Client: Which surface does this minibinder aim to cover on the tellurite resistance protein TerB, from Pseudomonadota?

The target sequence, possibly a single domain, is: MLSNFLQQARSKLSELKNDALKYKSKEFLNAALGGSALVILADGKIDPQEKVKMMAFIENHEALSIYDTSEVVKTWKDYIDTLEMDADIGGAKAMAALGKIKGKDDQARLVLRMVCAIGAADGDFDADERRVAAKIALELGLDPAEFDLK

The 71-residue starting binder is: QPPLTMEQLLMLLWFVEYTEKIKDEKKKEKLGERFEKYYNKLRKNPGDKEAAVKAFETLDEMKELIKEENQ

Folding the sequences together gives this model.
Amino acid sequence: MLSNFLQQARSKLSELKNDALKYKSKEFLNAALGGSALVILADGKIDPQEKVKMMAFIENHEALSIYDTSEVVKTWKDYIDTLEMDADIGGAKAMAALGKIKGKDDQARLVLRMVCAIGAADGDFDADERRVAAKIALELGLDPAEFDLK
Amino acid sequence: QPPLTMEQLLMLLWFVEYTEKIKDEKKKEKLGERFEKYYNKLRKNPGDKEAAVKAFETLDEMKELIKEENQ
Repeated sequence: MLSNFLQQARSKLSELKNDALKYKSKEFLNAALGGSALVILADGKIDPQEKVKMMAFIENHEALSIYDTSEVVKTWKDYIDTLEMDADIGGAKAMAALGKIKGKDDQARLVLRMVCAIGAADGDFDADERRVAAKIALELGLDPAEFDLK
Repeated sequence: QPPLTMEQLLMLLWFVEYTEKIKDEKKKEKLGERFEKYYNKLRKNPGDKEAAVKAFETLDEMKELIKEENQ
């Protein structure tokens, strides 16, 4: 019955609310997940098959393994929801997150590599995705030409 | 009971949000039962890609219903 299932879902989500020992910098996490959401939504939609592929990428990416599962999922969901609701508001939010790691060269390069890997995951890194990745590179303080994003 | 995967957690976050927003009780129950069916398949076999796609499709239908109700 739907009400019983909904109660179980709420209970499981409540169990994941408490992340009392989170000392890791959230700037990298927000930049990585905000940037990935921008690339995935470059054409304005993310379909269910892309959601499956993206979650597999996020779950297995080594740079994200130091963060709590619920934090990663909640952060990514928030970027996706905001972008799908209003591309300008979601875009500004994601770009602001990227701007916070500008000047942190190793983190910025890793984020941009993650963004490019996501865009290329299905074998087609199209012009819209490359254009968004180039804007991300500039926001990170990186040269798009270095990453073949011209 | 095995722990939730990130995929399953994401699905539940959207499911709970969308069920709180849908006004049409009949459509909410129908879509909720469809989601539960595929979510339970995915709980039994986290590698069931077809069930995962169908669960996300159901969530997209719930999201579209919310958009229609808020026009």

Consultant: The site is a mostly helical stretch of TerB, from about K45 to E84, where nonpolar side chains mingle with charged ones. The starting binder has no reliable modelled position on the target. It serves as the reference until a candidate improves on it and takes over. However plausible they sound, all the structures and binding effects here are computed, and none is measured.

Client: Imagine a candidate that differs from the reference only by W14Q. How does its affinity compare?

Consultant: Its predicted affinity is lower. The edit swaps a large aromatic ring on the binder's first helix for a smaller polar amide. Neither version settles convincingly on TerB, so there are no dependable contacts to explain the difference.

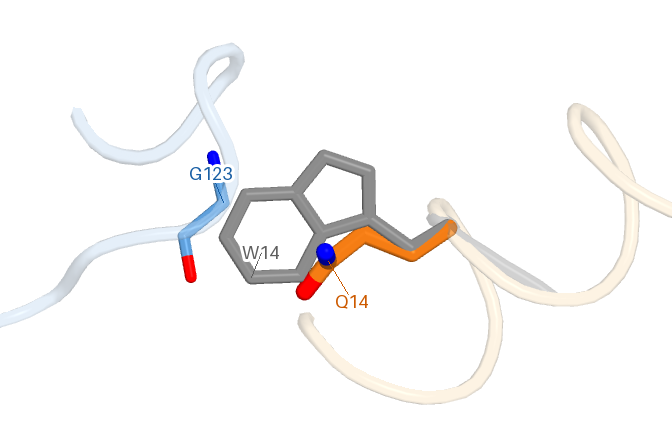
W14Q with the old binder laid onto the new pose near target G123, showing the old side chain in gray, the new one in orange and the target in blue. These views use one predicted model apiece and draw its polar contacts as dashes; the text counts only contacts that most of the models share.

Client: Does L9R weaken binding?

Consultant: No, it greatly strengthens predicted binding, and the binder now takes up a well-defined position. R9, on the first helix, lies against target T69 and V73 and forms a hydrogen bond with S70. Arginine offers a long carbon stem for packing and a polar tip, which may suit this partly polar spot better than leucine does. This candidate becomes the reference.

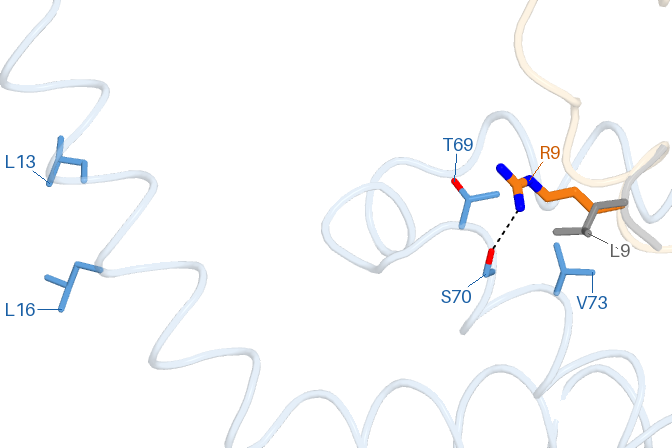
L9R with target T69, S70, V73, L13 and L16.

Client: I wonder whether W14Y makes it a weaker binder.

Consultant: Yes, a much weaker one in the prediction. In the reference, W14 rests against target K51, K77 and I80 and donates a hydrogen bond to D81. With tyrosine, the binder's placement becomes uncertain. The smaller ring and differently placed donor may fail to reproduce those contacts in this particular sequence.

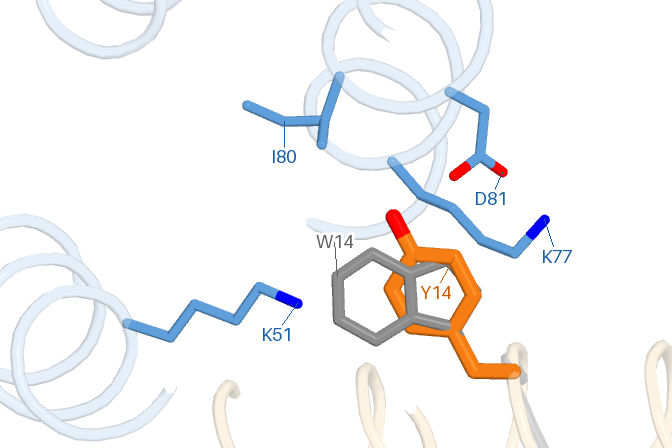
W14Y laid onto the reference pose, with target K51, K77, I80 and D81.

Client: Suppose a candidate carries both M6A and V53I. How does it compare?

Consultant: Its computed affinity is far lower, and it has no dependable pose. Binder M6, near the start of the first helix, nestles among target I58, E59, T69, V72 and V73, with a backbone hydrogen bond to E59. Binder V53, on the third helix, touches target Q49. Alanine removes most of a well-packed side chain while isoleucine adds a little bulk, but this pair alone cannot apportion the loss.

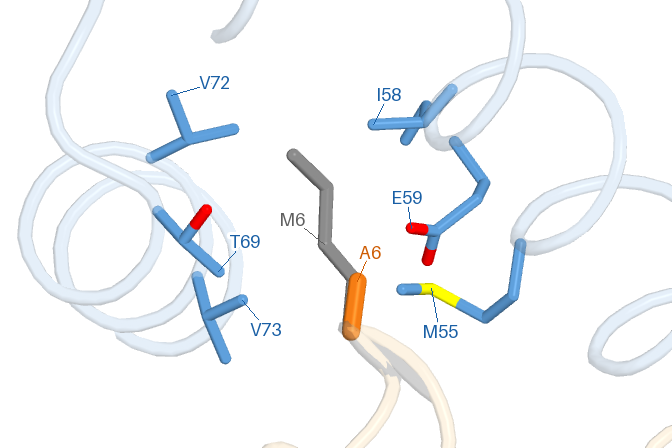
M6A from the double edit laid onto the reference pose, with target M55, I58, E59, T69, V72 and V73.

Client: Does M6A weaken binding by itself?

Consultant: Yes, predicted binding falls sharply, and the defined pose is lost again. M6A is therefore enough to do the damage, while the effect of V53I stays unknown. Alanine's methyl group presumably cannot reach into the largely nonpolar patch around target I58, V72 and V73, which suggests that methionine is an anchor.

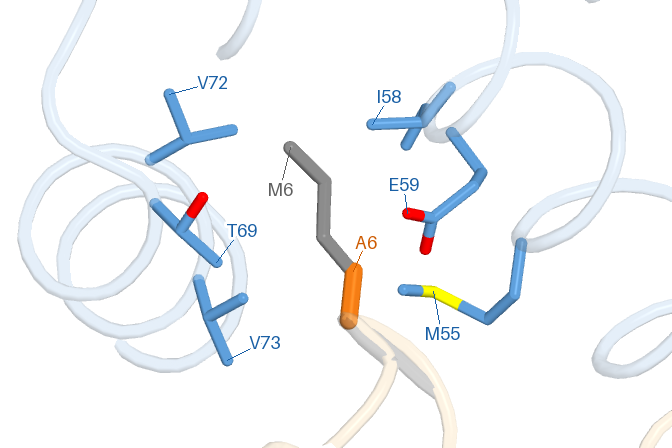
M6A alone laid onto the reference pose, with target M55, I58, E59, T69, V72 and V73.

Client: Can you tell me whether L13V with E17A gives a weaker binder?

Consultant: Yes, much weaker as modelled, with no trustworthy placement. Both residues are on the first helix and meet target K77: L13 packs against it, and E17 forms a salt bridge with it. Shortening one and neutralizing the other plausibly loosens the hold on that lysine. E17 also sits near the like charge of target D81, but any relief from removing it does not rescue the pair. I cannot separate the two edits.

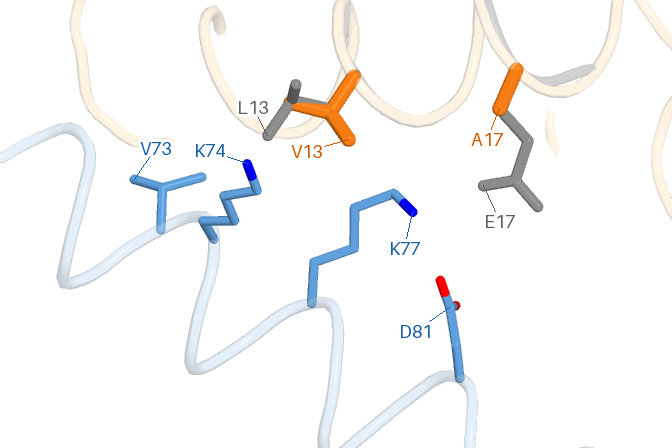
L13V and E17A laid onto the reference pose, with target V73, K74, K77 and D81.

Client: Picture the reference with E7Q and L10F. What happens to affinity?

Consultant: It is predicted to be far lower, and the pose becomes unreliable. On the first helix, E7 lies against target M55, and L10 fits among M55, V73 and K77. Glutamine keeps roughly the shape of glutamate without its charge, whereas phenylalanine brings a larger, rigid ring. Crowding at position 10 is a reasonable guess, though either edit could contribute.

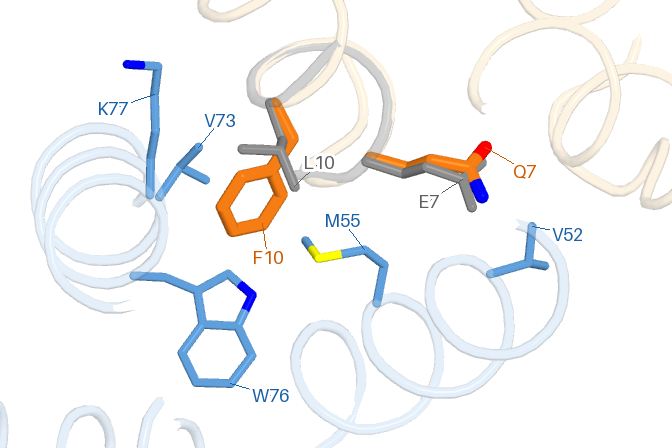
L10F and E7Q laid onto the reference pose, with target V52, M55, V73, W76 and K77.

Client: Does F56I weaken binding?

Consultant: Yes, by a wide margin in the prediction. F56, on the binder's third helix, covers target P48, K51 and V52, and with isoleucine the binder no longer docks convincingly. A flat ring can spread over proline, valine and the carbon stem of lysine, which a shorter, branched side chain probably cannot manage.

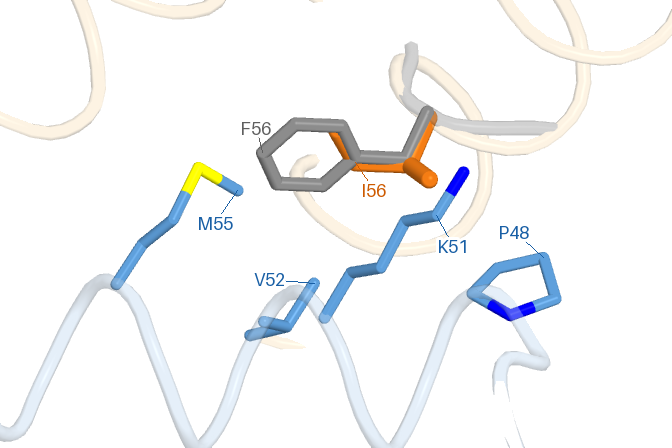
F56I with target P48, K51, V52 and M55.

Client: Might E57N make it a weaker binder?

Consultant: Not weaker, just about equivalent in predicted affinity. E57, on the third helix, rests on target P48, and the shorter asparagine only grazes it. Neither the charge nor that bit of packing seems to matter much. With no clear gain, the reference keeps E57.

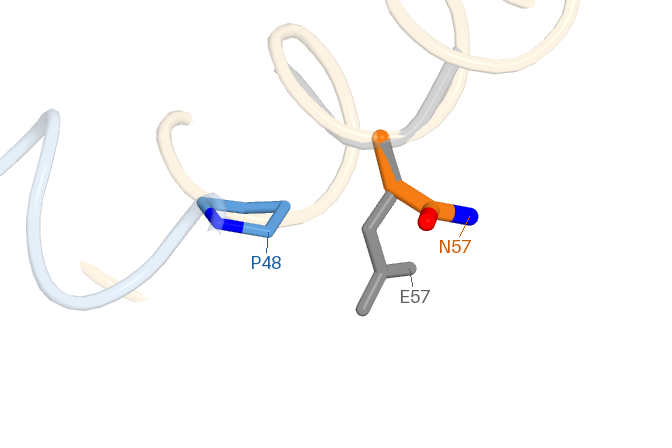
E57N with target P48.

Client: Take a candidate whose only edit is E7D. How does its affinity compare?

Consultant: Far lower by computation, with no settled pose. Aspartate keeps the negative charge but is a carbon shorter, so it may lose glutamate's packing on target M55 and bring the charge closer to a nonpolar surface. It is also less favorable in a helix.

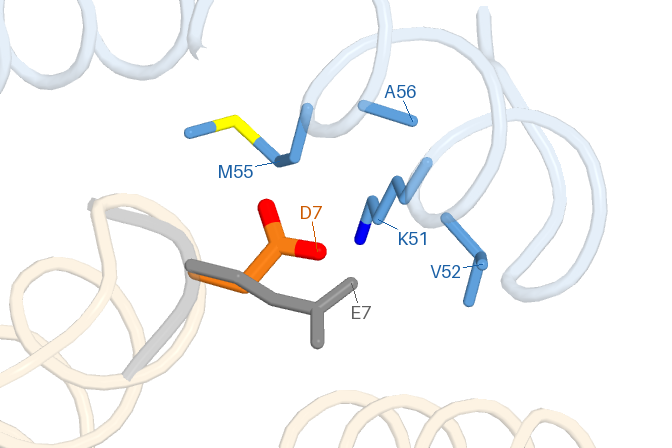
E7D laid onto the reference pose, with target K51, V52, M55 and A56.

Client: Do F56W and D60F together weaken binding?

Consultant: Yes, predicted binding is much weaker, and the placement turns doubtful. Tryptophan enlarges the ring that sits on target P48, K51 and V52. One turn along the third helix, phenylalanine removes the salt bridge between binder D60 and target K51. Excess bulk, the lost charge pair or both could be responsible.

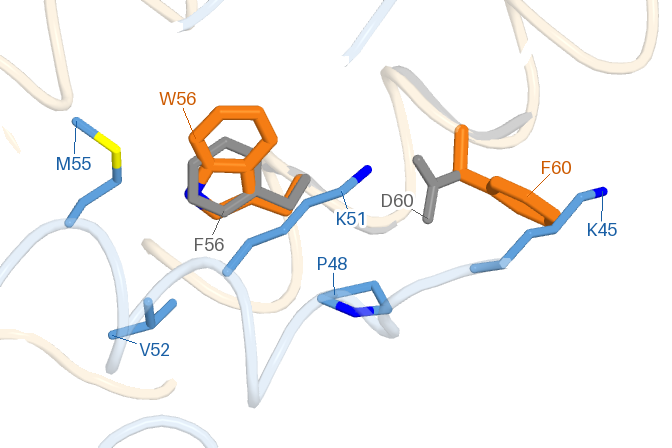
F56W and D60F laid onto the reference pose, with target K45, P48, K51, V52 and M55.

Client: I am curious whether M6L with F56W makes a weaker binder.

Consultant: Yes, far weaker in the model, again without a credible pose. Both edits keep hydrophobic character but alter shape. Leucine branches where methionine threads in beside target I58 and V72, and tryptophan needs more room than phenylalanine over P48 and V52. Both candidates with F56W fare badly, but each has a second edit, so tryptophan's own part remains unproven.

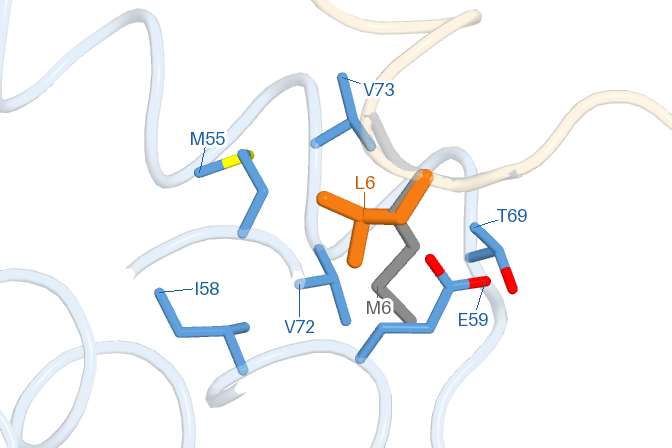
M6L from the double edit, with target M55, I58, E59, T69, V72 and V73.

Client: Imagine changing only V53M. Where does affinity stand?

Consultant: Predicted affinity is far below that of the reference. Methionine touches target Q49 from the third helix just as valine does, so the contacts do not explain the drop. The longer side chain may simply fit less comfortably there.

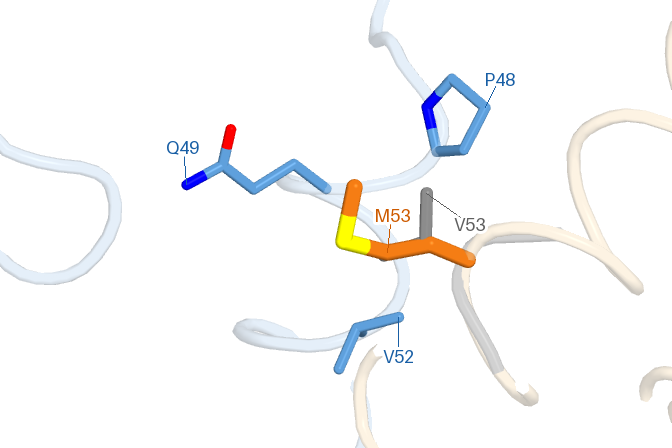
V53M with the old binder laid onto the new pose, showing target P48, Q49 and V52.

Client: Does Y18N weaken binding?

Consultant: Yes, it is expected to. Y18, on the first helix, only brushes target D81, while asparagine makes no consistent contact and the binder adopts a different pose. So light a contact hardly accounts for that. Tyrosine may help support the binder's own structure, and asparagine is a poor helix former.

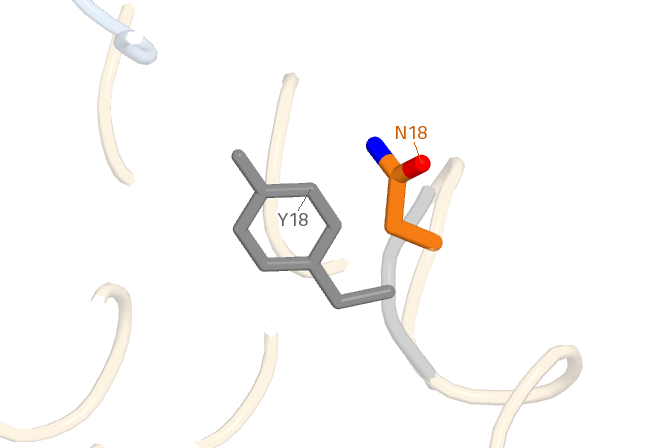
Y18N with the old binder laid onto the new pose, with no target residue near enough to be drawn.

Client: I would like to know whether E7M makes it a weaker binder.

Consultant: Not weaker; it is predicted to be stronger, in fact. Methionine keeps the contact with target M55 and also reaches V52. A long, uncharged side chain seems to suit these nonpolar neighbors, which fits the poor showing of the short, charged aspartate. The glutamine candidate is no clean comparison, because it also carries L10F. The reference now has both L9R and E7M.

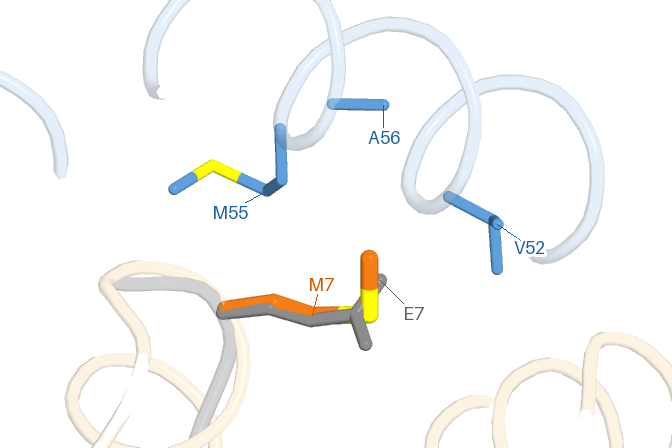
E7M with target V52, M55 and A56.

Client: Consider that reference with L13I and K63A. How does affinity compare?

Consultant: It comes out far lower in the prediction. Isoleucine still lies against target K77, as leucine does, but alanine on the third helix gives up the salt bridge from binder K63 to target E84. That is the visible loss. However, both candidates that put a beta-branched residue at position 13 do badly, so neither edit can take the blame alone.

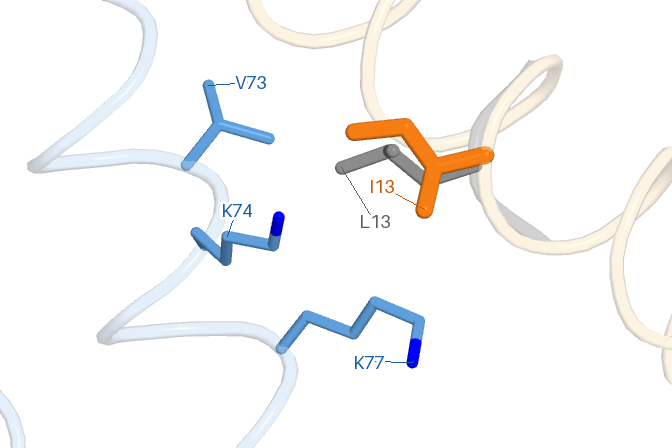
L13I from the double edit, with target V73, K74 and K77.

Client: Does F56M weaken binding?

Consultant: Yes, computed binding is weaker. Methionine still reaches target P48, K51 and V52, and binder M6 even gains a contact with target M55. The contacts alone therefore do not show why. A flexible chain probably covers this surface less snugly than a flat ring.

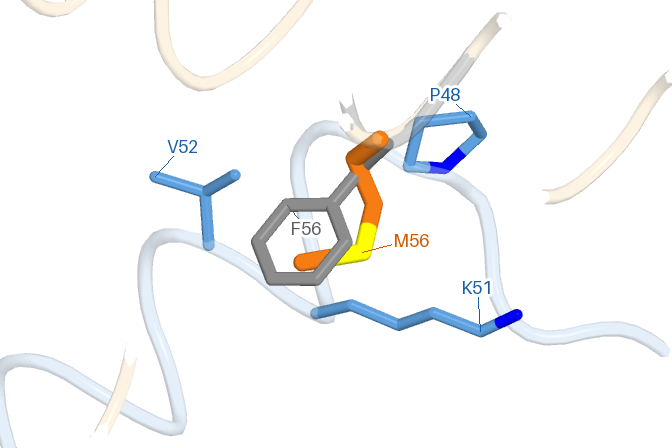
F56M with the old binder laid onto the new pose, showing target P48, K51 and V52.

Client: I wonder whether W14Y together with V16K gives a weaker binder.

Consultant: No, a stronger one according to the prediction. In this reference, W14 packs against target K51 and K77 and hydrogen-bonds to D81. Tyrosine gives up K51, keeps K77, and both packs against D81 and hydrogen-bonds to it. Position 16, also on the first helix, has no lasting target contact as either valine or lysine, though lysine generally favors helices and solubility.

W14Y alone does very poorly in the earlier reference, which lacks E7M. Its effect may thus depend on M7, K16 or both, and neither new edit earns sole credit. Both go forward into the reference.

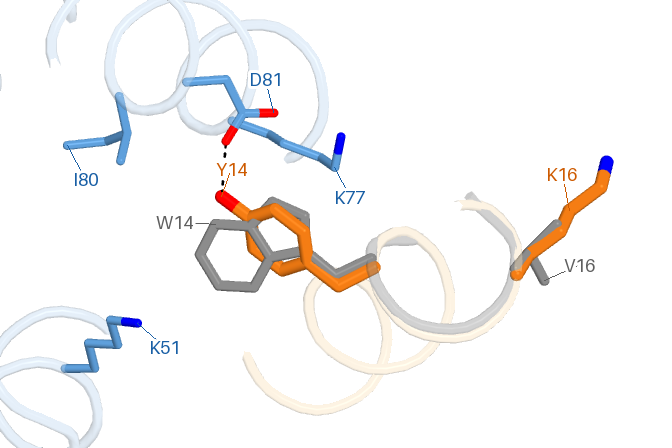
W14Y and V16K with target K51, K77, I80 and D81.

Client: Suppose a candidate differs from this reference only by F56L. How does it compare?

Consultant: Its predicted affinity is far lower. Leucine holds on to target P48 but loses K51 and V52. Together with the isoleucine and methionine results, this suggests that hydrophobicity is not enough at position 56, and that the ring's reach and flat shape matter.

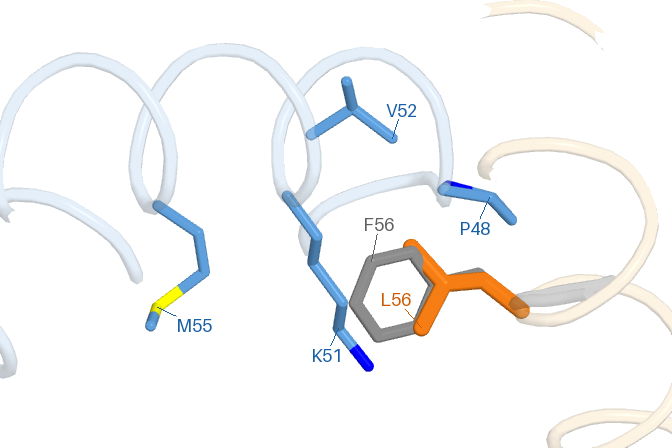
F56L with target P48, K51, V52 and M55.

Client: Which design is best overall?

Consultant: The one carrying E7M, L9R, W14Y and V16K. Its predicted binding is far better than the starting binder's, and its modelled interface is well defined, with the first and third helices meeting TerB.

Its sequence is: QPPLTMMQRLMLLYFKEYTEKIKDEKKKEKLGERFEKYYNKLRKNPGDKEAAVKAFETLDEMKELIKEENQ

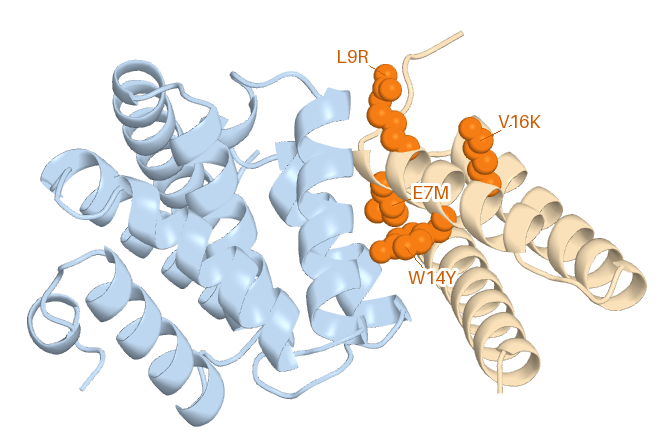
The whole final complex, with the target in pale blue, the binder in pale orange and the side chains that differ from the start as orange spheres.

Client: So what does this target want from a binder?

Consultant: The predictions favor long nonpolar side chains early in the first helix: M6 among target I58, V72 and V73, M7 on V52 and M55, and L10 across M55, V73 and K77. Beside them they favor R9, which packs on target T69 and V73, although its hydrogen bond to S70 is absent from the final model. Farther along, L13 and E17 meet target K77, and an aromatic residue at 14 donates a hydrogen bond to D81. Tyrosine is favored there only in the sequence with M7 and K16.

On the third helix, they favor phenylalanine at 56 over target P48, K51 and V52, with a compact valine at 53. Binder D60, K63 and E64 form salt bridges with target K51, E84 and K45 respectively, though none is tested alone. Position 57 tolerates asparagine.

They argue against shortening position 6 or 7, replacing the ring at 56 with an aliphatic chain, and putting methionine at 53 or asparagine at 18. Less certainly, since the evidence comes from paired edits, they discourage extra bulk at 10 or 56, beta-branching at 13 and the removal of salt bridges.